The surface that this nanobody covers lies near the C-terminus of its target, a stress-response A/B barrel domain-containing protein from Selenastraceae. It begins with a helical stretch rich in charged residues, continues over a hydrophobic patch where the helix ends, and finishes along a β-strand. Nothing here comes from experiment: the structures and the effects on binding are all computational predictions.

The target sequence is: MAAHVQHVVVIKFQEHTSDDQIAAFFADALEMTKHIPGITKFVHGPNCSPEGLTGDFTHAFIMSFESAAARDGYLPHDKHEEFKAKWLPSVEKIFVIDI

The starting nanobody sequence is: QVQLVESGGGLVQAGGSLRLSCAASRRLTSNNVIAWFRQAPGKEREFVAKIDWADGRTTYGDSVKGRFTISRDKGKNTVYLQMDSLKPEDTAVYYCAAFNMRDGGFVIRITAYWGQGTQVTVSS

Predicted structure:
């Protein structure tokens, strides 16, 4: 019945964001997933594509939801808003697609 | 470009209150998110509170929920942080930041503008 949703976020961090801060970003994102219902999988990593087709984006994550309703509940969730607010200074640009 | 000027910092005893102001040099728009961050000596910068300029939606860091209130006055192009029930651990330099969230096609670009900071010292 419920269709799965893959929430794909492609990221470029600010030049001043250190490797340690990038690791902390993804650790915080993983911790956030433990407090939000309906998230079934979280994968992340640096771009390893050799094709030269990613522009200057450097990292991505994929957050899997059991349903669109779960994704819709995640978007305004207080823990998600806190995460976004904390990391706004560290991110230069993002691209988001849900499938 | 936007410049931000913080004011209202100072020395206050524990349990007291302060109100910080952040005045923007040009009119803020619906694309703006305004936030307060703080940094104590030897510690990482900590998120305090944010407000979405368009609809006024607020978000707070866990350490300040129930004690701090962020608000905006669109007419004065100013954001406020009311700090109540202050504790010594609230001692920090408080920074106002404005983030402009622009749609550059299908990519969201985030540009940050920072104030110079205002010192808040809470004595026991």
């Amino acid at each position: 019945m419920a269709a799965h949703v893959q929430h794909v976020v492609v990221i470029k961090f600010q030049e001043h964001t250190s490797d340690d801060q990038i690791a902390a970003f993804f650790a915080d994102a993983l911790e956030m997933t433990k407090h939000i219902p309906g998230i079934t999988k979280f994968v992340h990593g640096p771009n390893c594509s050799p094709e030269g087709l990613t522009g200057d984006f450097t990292h991505a994550f994929i957050m899997s939801f059991e349903s669109a309703a779960a994704r819709d509940g995640y978007l305004p969730h207080d823990k998600h808003e806190e995460f976004k607010a904390k990391w706004l200074p560290s991110v230069e640009k993002i691209f988001v697609i849900d499938i | 470009q936007v410049q931000l000027v913080e004011s209202g910092g100072g020395l206050v005893q524990a349990g007291g209150s302060l109100r910080l102001s952040c005045a923007a040099s040009r009119r803020l728009t619906s694309n703006n998110v305004i936030a307060w961050f703080r940094q104590a000596p030897g510690k990482e910068r900590e998120f305090v509170a944010k407000i979405d300029w368009a609809d006024g939606r607020t978000t707070y860091g866990d350490s300040v929920k129930g004690r701090f209130t962020i608000s905006r006055d669109k007419g004065k192009n100013t954001v406020y942080l009311q700090m109540d029930s202050l504790k010594p651990e609230d001692t920090a330099v408080y920074y106002c930041a404005a983030f402009n969230m622009r749609d550059g096609g299908f990519v969201i670009r985030i540009t940050a503008y920072w104030g110079q900071g205002t010192q808040v010292t809470v004595s026991s």

Residues are numbered sequentially along each chain, not by an antibody scheme. In the starting model, the binder's CDR2 loop faces Glu81 and Glu82 of the target helix, while its framework residues rest on target Ala85, Lys86 and Pro89. CDR3 covers target Leu88 and pairs with the strand at Glu92 and Ile94. Each variant is made from, and compared with, the best design so far, called the parent.

The first variant combines Arg57→Tyr in CDR2 with Ile110→Leu in CDR3, and is expected to hurt binding. In the parent, Arg57 forms a salt bridge with target Glu81 and a hydrogen bond to the backbone of target Pro76, while Ile110 lies against target Leu88 and Val91. Tyrosine cannot supply the positive charge, and leucine branches at a different point from isoleucine. Either could matter, but the variant cannot be placed reliably on the target, so its contacts are unknown. The starting design remains the parent.

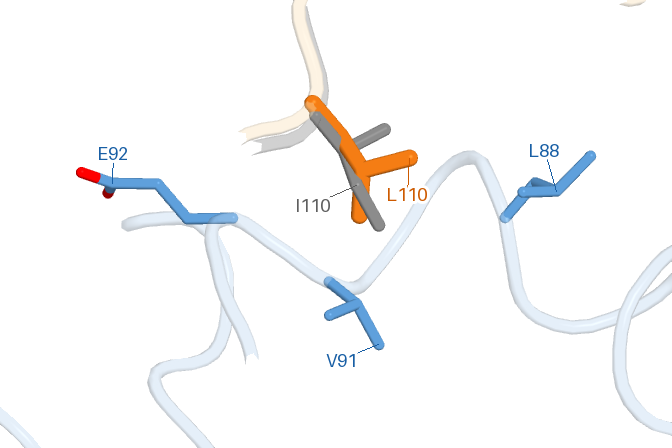
The Ile110→Leu change is shown with target Leu88, Val91 and Glu92, with the old side chain gray, the new one orange and target residues blue, as in all the close-ups. Each close-up shows one of several predicted models, with close polar atoms joined by dashes; some don't hold up in repeat predictions, and the text doesn't count them.

Val107→Ile, in CDR3, is expected to make little difference. Valine touches target Phe57 and Lys93, and isoleucine touches the same residues. Both side chains are hydrophobic and β-branched, and the added carbon finds no new partner. The parent keeps its valine.

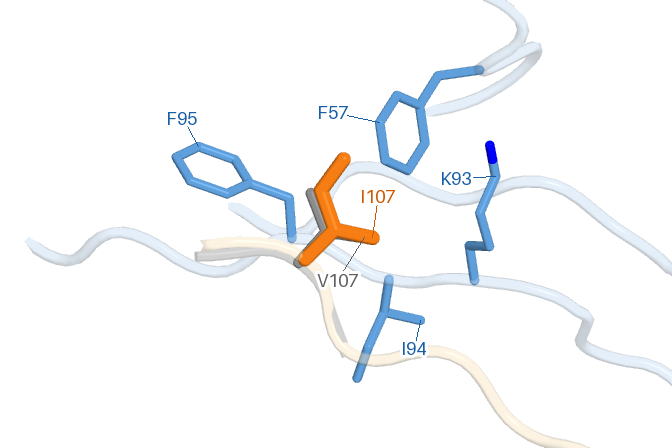
The Val107→Ile change is shown beside target Phe57, Lys93, Ile94 and Phe95.

At the neighboring position, Phe106→Tyr is expected neither to help nor to hurt. Either ring rests against Phe95 of the target strand. This suggests that the contact depends on the ring the two residues share, with the hydroxyl group tolerated but adding little. The change is not kept.

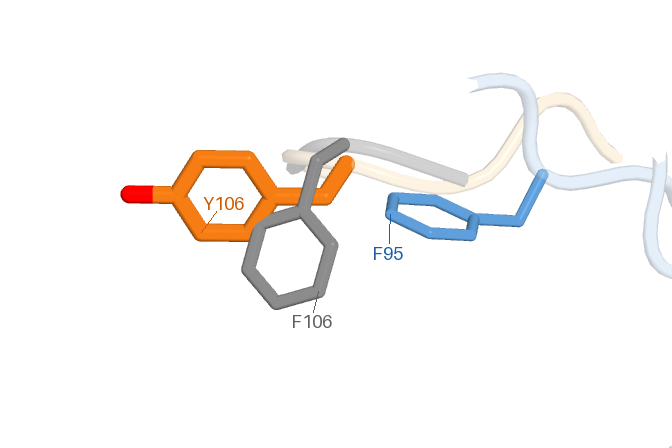
The Phe106→Tyr change is shown with target Phe95.

Making the CDR3 changes Phe99→Thr and Ile108→Val together is expected to hurt. Thr99 still reaches target Leu88 and Pro89, but offers them much less nonpolar surface than phenylalanine does. Val108 keeps the backbone hydrogen bond with target Ile94 and loses the packing against it.

The effects also spread. Binder Arg57 loses its hold on target Pro76 and its packing against Glu81, while binder Phe37, Ile110 and Ala112 gain contacts with target Lys86, Gln14 and Pro89, respectively. The smaller side chains may let the binder settle into a poorer fit, though the cost cannot be assigned to either alone. Both are discarded.

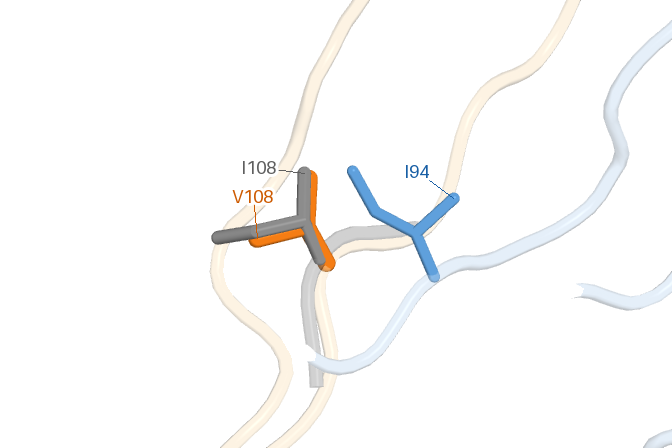
The Ile108→Val change is shown with target Ile94.

The next variant carries Val33→Phe in CDR1 and Met101→Thr in CDR3, a pair expected to hurt greatly. In the parent, both positions face target Leu88, which Val33 only grazes and Met101 contacts more fully. A bulky ring may crowd this spot, and a short, polar threonine may fail to cover it as a flexible methionine does. No dependable model of the complex emerges to separate these explanations, and the parent stands.

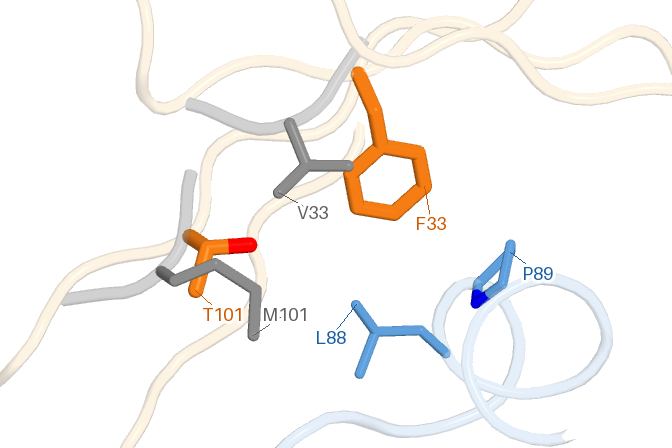
The Val33→Phe and Met101→Thr changes are shown near target Leu88 and Pro89.

With Thr59→Ser in CDR2, binding is expected to stay about the same. Threonine sits against target Glu81 and Glu82, whereas serine, lacking the methyl group, hardly reaches them. Elsewhere, binder Val33 makes fuller contact with target Leu88. Either the threonine contact is worth little or the gain offsets its loss. Thr59 is retained.

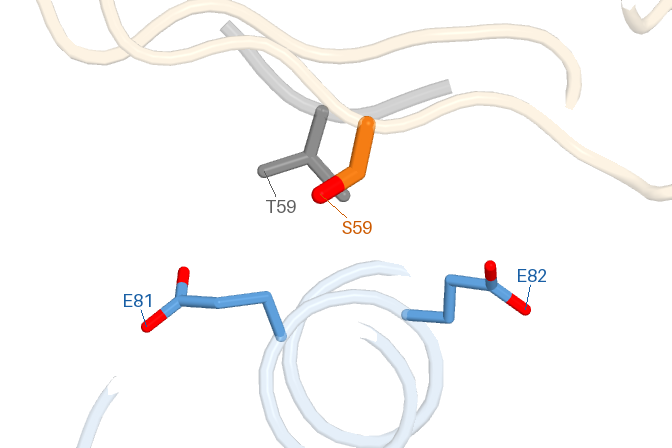
The Thr59→Ser change is shown with target Glu81 and Glu82.

Phe99→Leu with Ala112→Arg, both in CDR3, is expected to hurt severely. The parent's Phe99 covers target Leu88 and Pro89, and its Ala112 has no consistent partner. Leucine preserves hydrophobicity but gives up the broad, flat ring, while arginine brings a long, charged side chain to a place that held a methyl group. The variant's position on the target is too uncertain to show which is responsible, and neither change is carried forward.

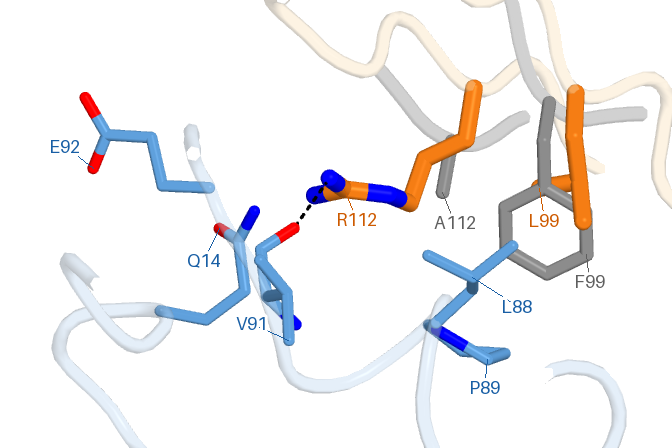
The Ala112→Arg and Phe99→Leu changes are shown with target Gln14, Leu88, Pro89, Val91 and Glu92.

Ala112→Gln, made alone, is expected to help. Where alanine makes no lasting contact, glutamine lies against target Pro89 and forms a hydrogen bond to its backbone. Carbonyl groups at the end of a helix often lack partners within the helix, and glutamine appears to have both the reach and the amide donor to use one. It joins binder Phe37, Arg45, Phe99 and Trp114 around the same proline. This variant becomes the parent.

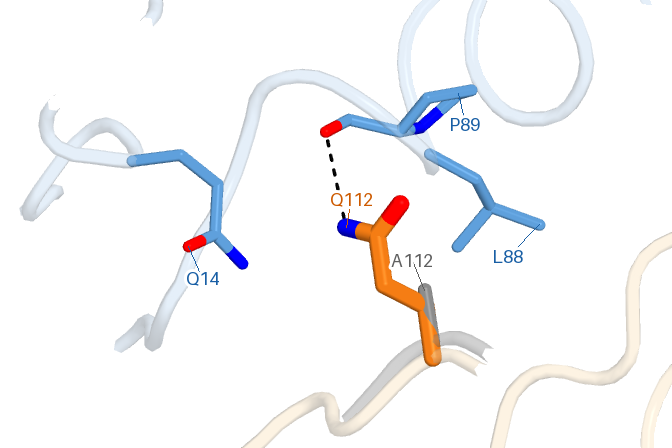
The Ala112→Gln change is shown with target Gln14, Leu88 and Pro89.

On this new parent, Lys50→His in CDR2 together with Ile108→Lys in CDR3 is expected to hurt. His50 still touches target Ala85, but the salt bridge from Lys50 to target Glu81 is gone, as is reasonable for a shorter, mostly neutral side chain. Binder Asp52 also ceases to lie close to that glutamate, which should relieve some repulsion. Lys108 preserves the backbone hydrogen bond with target Ile94. The missing salt bridge is therefore a plausible cause, although a cost from the new charge at position 108 cannot be excluded. Both changes are dropped.

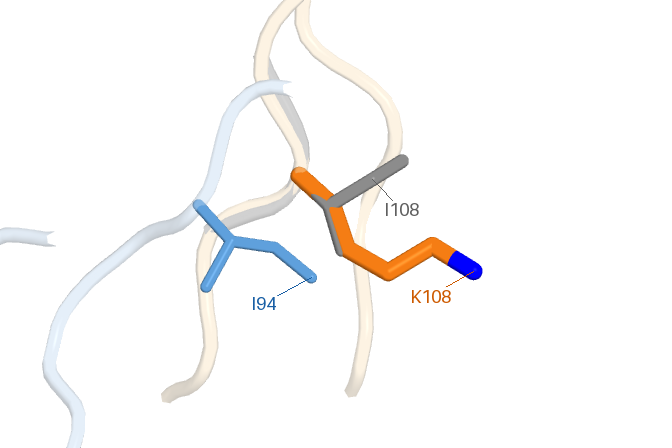
The Ile108→Lys change is shown with target Ile94.

Val107→Ile is now tried in the presence of Gln112, and is expected to leave binding essentially unchanged. Target Phe57 and Lys93 are again the partners of either side chain. Two different parents thus give the same answer, and valine stays.

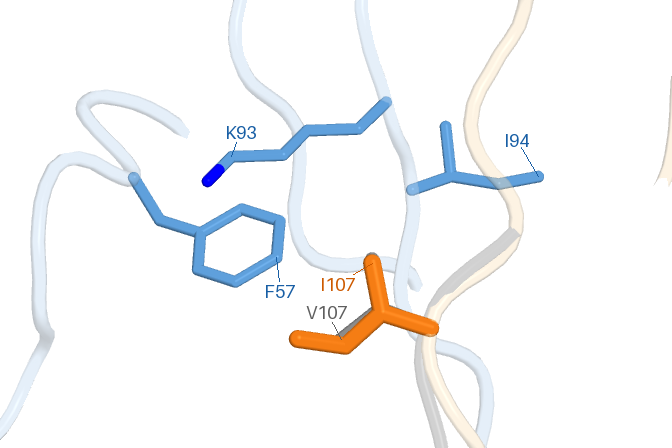
The Val107→Ile change is shown with target Phe57, Lys93 and Ile94.

A variant bearing Lys50→Tyr and Phe99→Tyr is expected to hurt binding a great deal. The first change removes the charge that pairs with target Glu81. The second adds a hydroxyl to the ring that covers target Leu88 and Pro89, where a polar group could be costly to bury. These are inferences from the parent, because the variant finds no well-defined binding position. It is set aside.

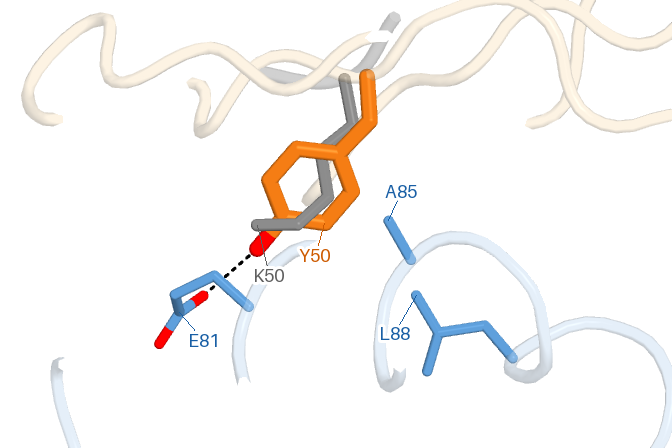
The Lys50→Tyr change is shown with target Glu81, Ala85 and Leu88.

Met101→Leu in CDR3 is expected to have no appreciable effect. Methionine lies against target Leu88, and the shorter leucine only brushes it. Close packing from this position seems dispensable, at least when the replacement is still hydrophobic. The parent retains Met101.

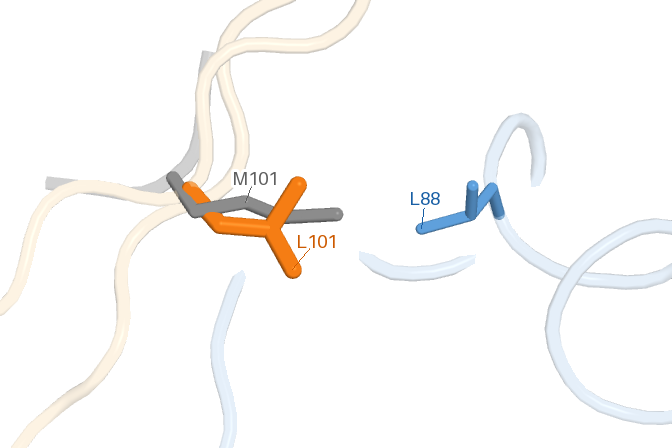
The Met101→Leu change is shown with target Leu88.

Pairing Val107→Ile with Gln112→Val is expected to hurt badly. Ile107 keeps the usual contacts with target Phe57 and Lys93, but Val112 loses both the hydrogen bond and the packing at target Pro89. Since Val107→Ile alone is neutral in this same parent, the likely cause is the valine at 112, which is short and has no side-chain donor.

Farther away, binder Asp62 gains a salt bridge with target Lys79, and binder Asp52 no longer sits near target Glu81. Both shifts look favorable, so the contacts do not fully explain the size of the loss. The parent, with Gln112, is kept.

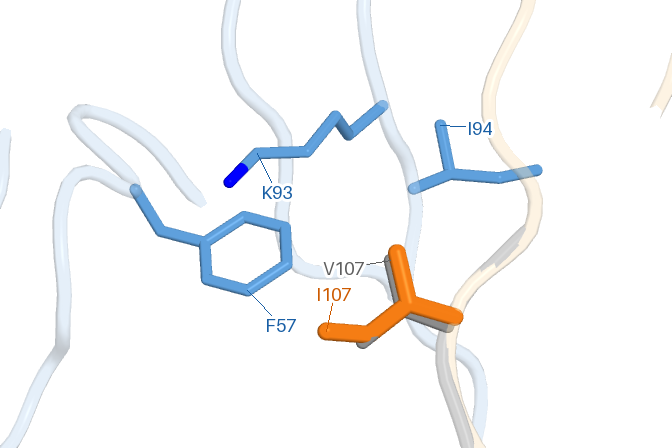
The Val107→Ile change is shown next to target Phe57, Lys93 and Ile94.

Arg57→Lys and Phe99→Asp, introduced together, are expected to hurt greatly. In the current parent, Arg57 forms salt bridges with target Asp78 and Glu81 and a hydrogen bond to the backbone of target Pro76. Lysine retains the charge, but is less able than arginine's broad guanidinium group to span several partners. Aspartate at 99 would put a negative charge against nonpolar target Leu88 and Pro89. Both could be harmful, and the modelled complex is too uncertain to distinguish them. Neither is adopted.

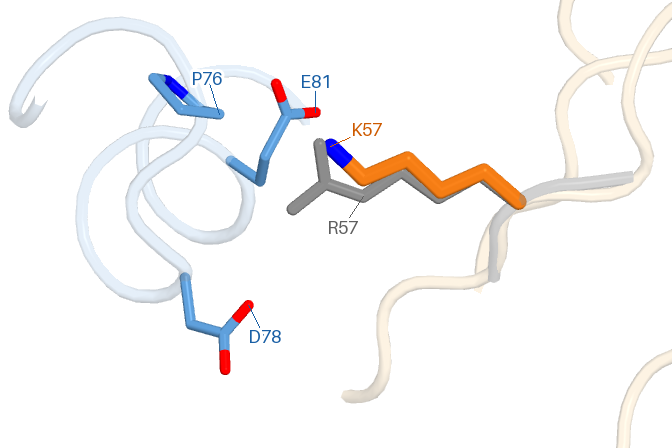
The Arg57→Lys change is shown with target Pro76, Asp78 and Glu81, with the variant laid onto the parent's pose.

The single change Ile108→Thr is expected to be roughly neutral. In this parent, the only steady link from position 108 is its backbone hydrogen bond with target Ile94, and threonine preserves it. Valine and lysine keep it too, as befits a bond made by the main chain. Threonine also shares the β-branching that suits isoleucine to an extended strand. With nothing gained, Ile108 remains.

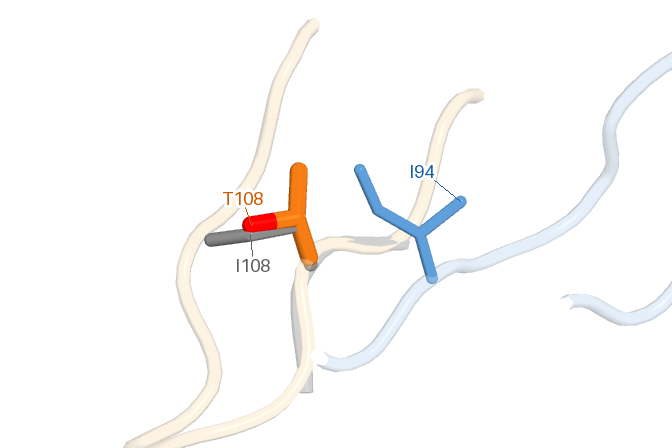
The Ile108→Thr change is shown with target Ile94.

Two charge reversals in CDR3, Asp103→Arg and Arg109→Asp, are together expected to help. In the parent, Arg109 lies against target Lys93, bringing positive charges close together. Asp109 maintains the contact without that repulsion, although no salt bridge appears. Position 103 has no regular target partner before or after. Relief of the repulsion is the simplest explanation, but neither change is tested alone, and Arg103 might act through loop shape or longer-range electrostatics. Both pass into the new parent.

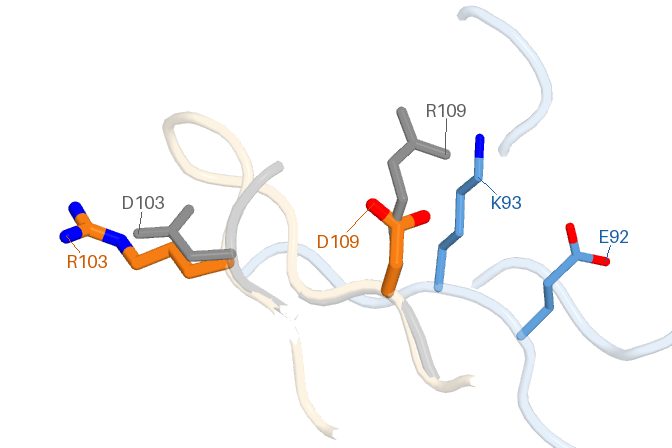
The Arg109→Asp and Asp103→Arg changes are shown with target Glu92 and Lys93.

Val107→Trp with Ile110→Lys, also in CDR3, is expected to hurt severely. Ile110 in the parent covers target Leu88 and Val91 and makes a backbone hydrogen bond with target Glu92. Lys110 gives up these interactions and merely rests against Glu92. Trp107 takes over the contact with target Leu88 and Val91, leaving behind valine's partners, Phe57 and Lys93, which suggests that the loop sits quite differently.

CDR2 is disturbed as well: Lys50 loses its salt bridge with target Glu81, and Arg57 loses its bonds to target Pro76 and Asp78. The bulk of tryptophan, the charge of lysine at a hydrophobic site, or both may drive the rearrangement. The parent is unchanged.

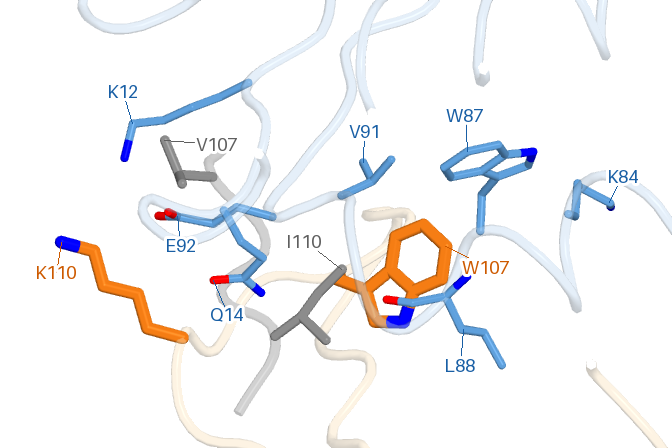
The Val107→Trp and Ile110→Lys changes are shown with target residues including Leu88, Val91 and Glu92, with the parent laid onto the variant's pose.

The best design overall carries Asp103→Arg, Arg109→Asp and Ala112→Gln. It is predicted to be a far better binder than the starting design, though its interface is modelled with only moderate confidence.

Its sequence is: QVQLVESGGGLVQAGGSLRLSCAASRRLTSNNVIAWFRQAPGKEREFVAKIDWADGRTTYGDSVKGRFTISRDKGKNTVYLQMDSLKPEDTAVYYCAAFNMRRGGFVIDITQYWGQGTQVTVSS

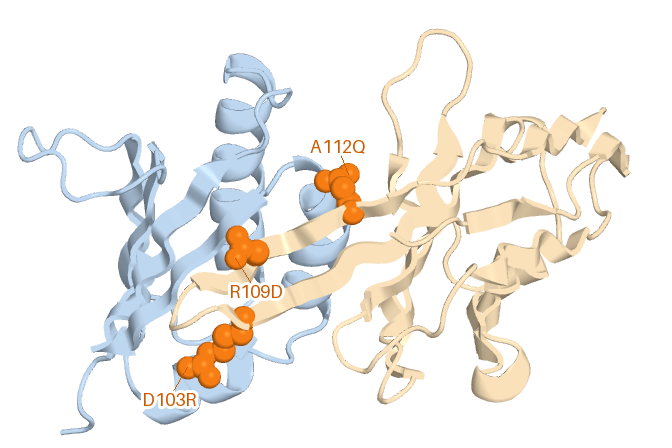
The whole final complex is shown with the target pale blue, the binder pale orange, and the changed side chains Arg103, Asp109 and Gln112 as orange spheres.

The predictions favor a binder that matches each part of this surface in turn. Opposite the acidic helix, they favor positive side chains in CDR2, with Lys50 and Arg57 meeting target Glu81 and Arg57 also reaching Asp78. Over target Leu88, Pro89 and Val91, they favor hydrophobic cover from Phe99 and Ile110, supported by the framework, and a glutamine at 112 that can bond to the proline's backbone. Along the strand, they favor intact backbone pairing from binder positions 108 and 110, and aspartate over arginine at 109, beside target Lys93, at least when Arg103 accompanies it.

Conservative changes at binder positions 59, 101, 106, 107 and 108 are tolerated but bring no predicted gain. The changes to avoid are those that remove the CDR2 salt bridges, replace Phe99, lose the hydrogen bond from Gln112, or push charge or extra bulk into the hydrophobic patch. Of these preferences, the one for Gln112 has the most direct support, since the others rest on changes made in pairs.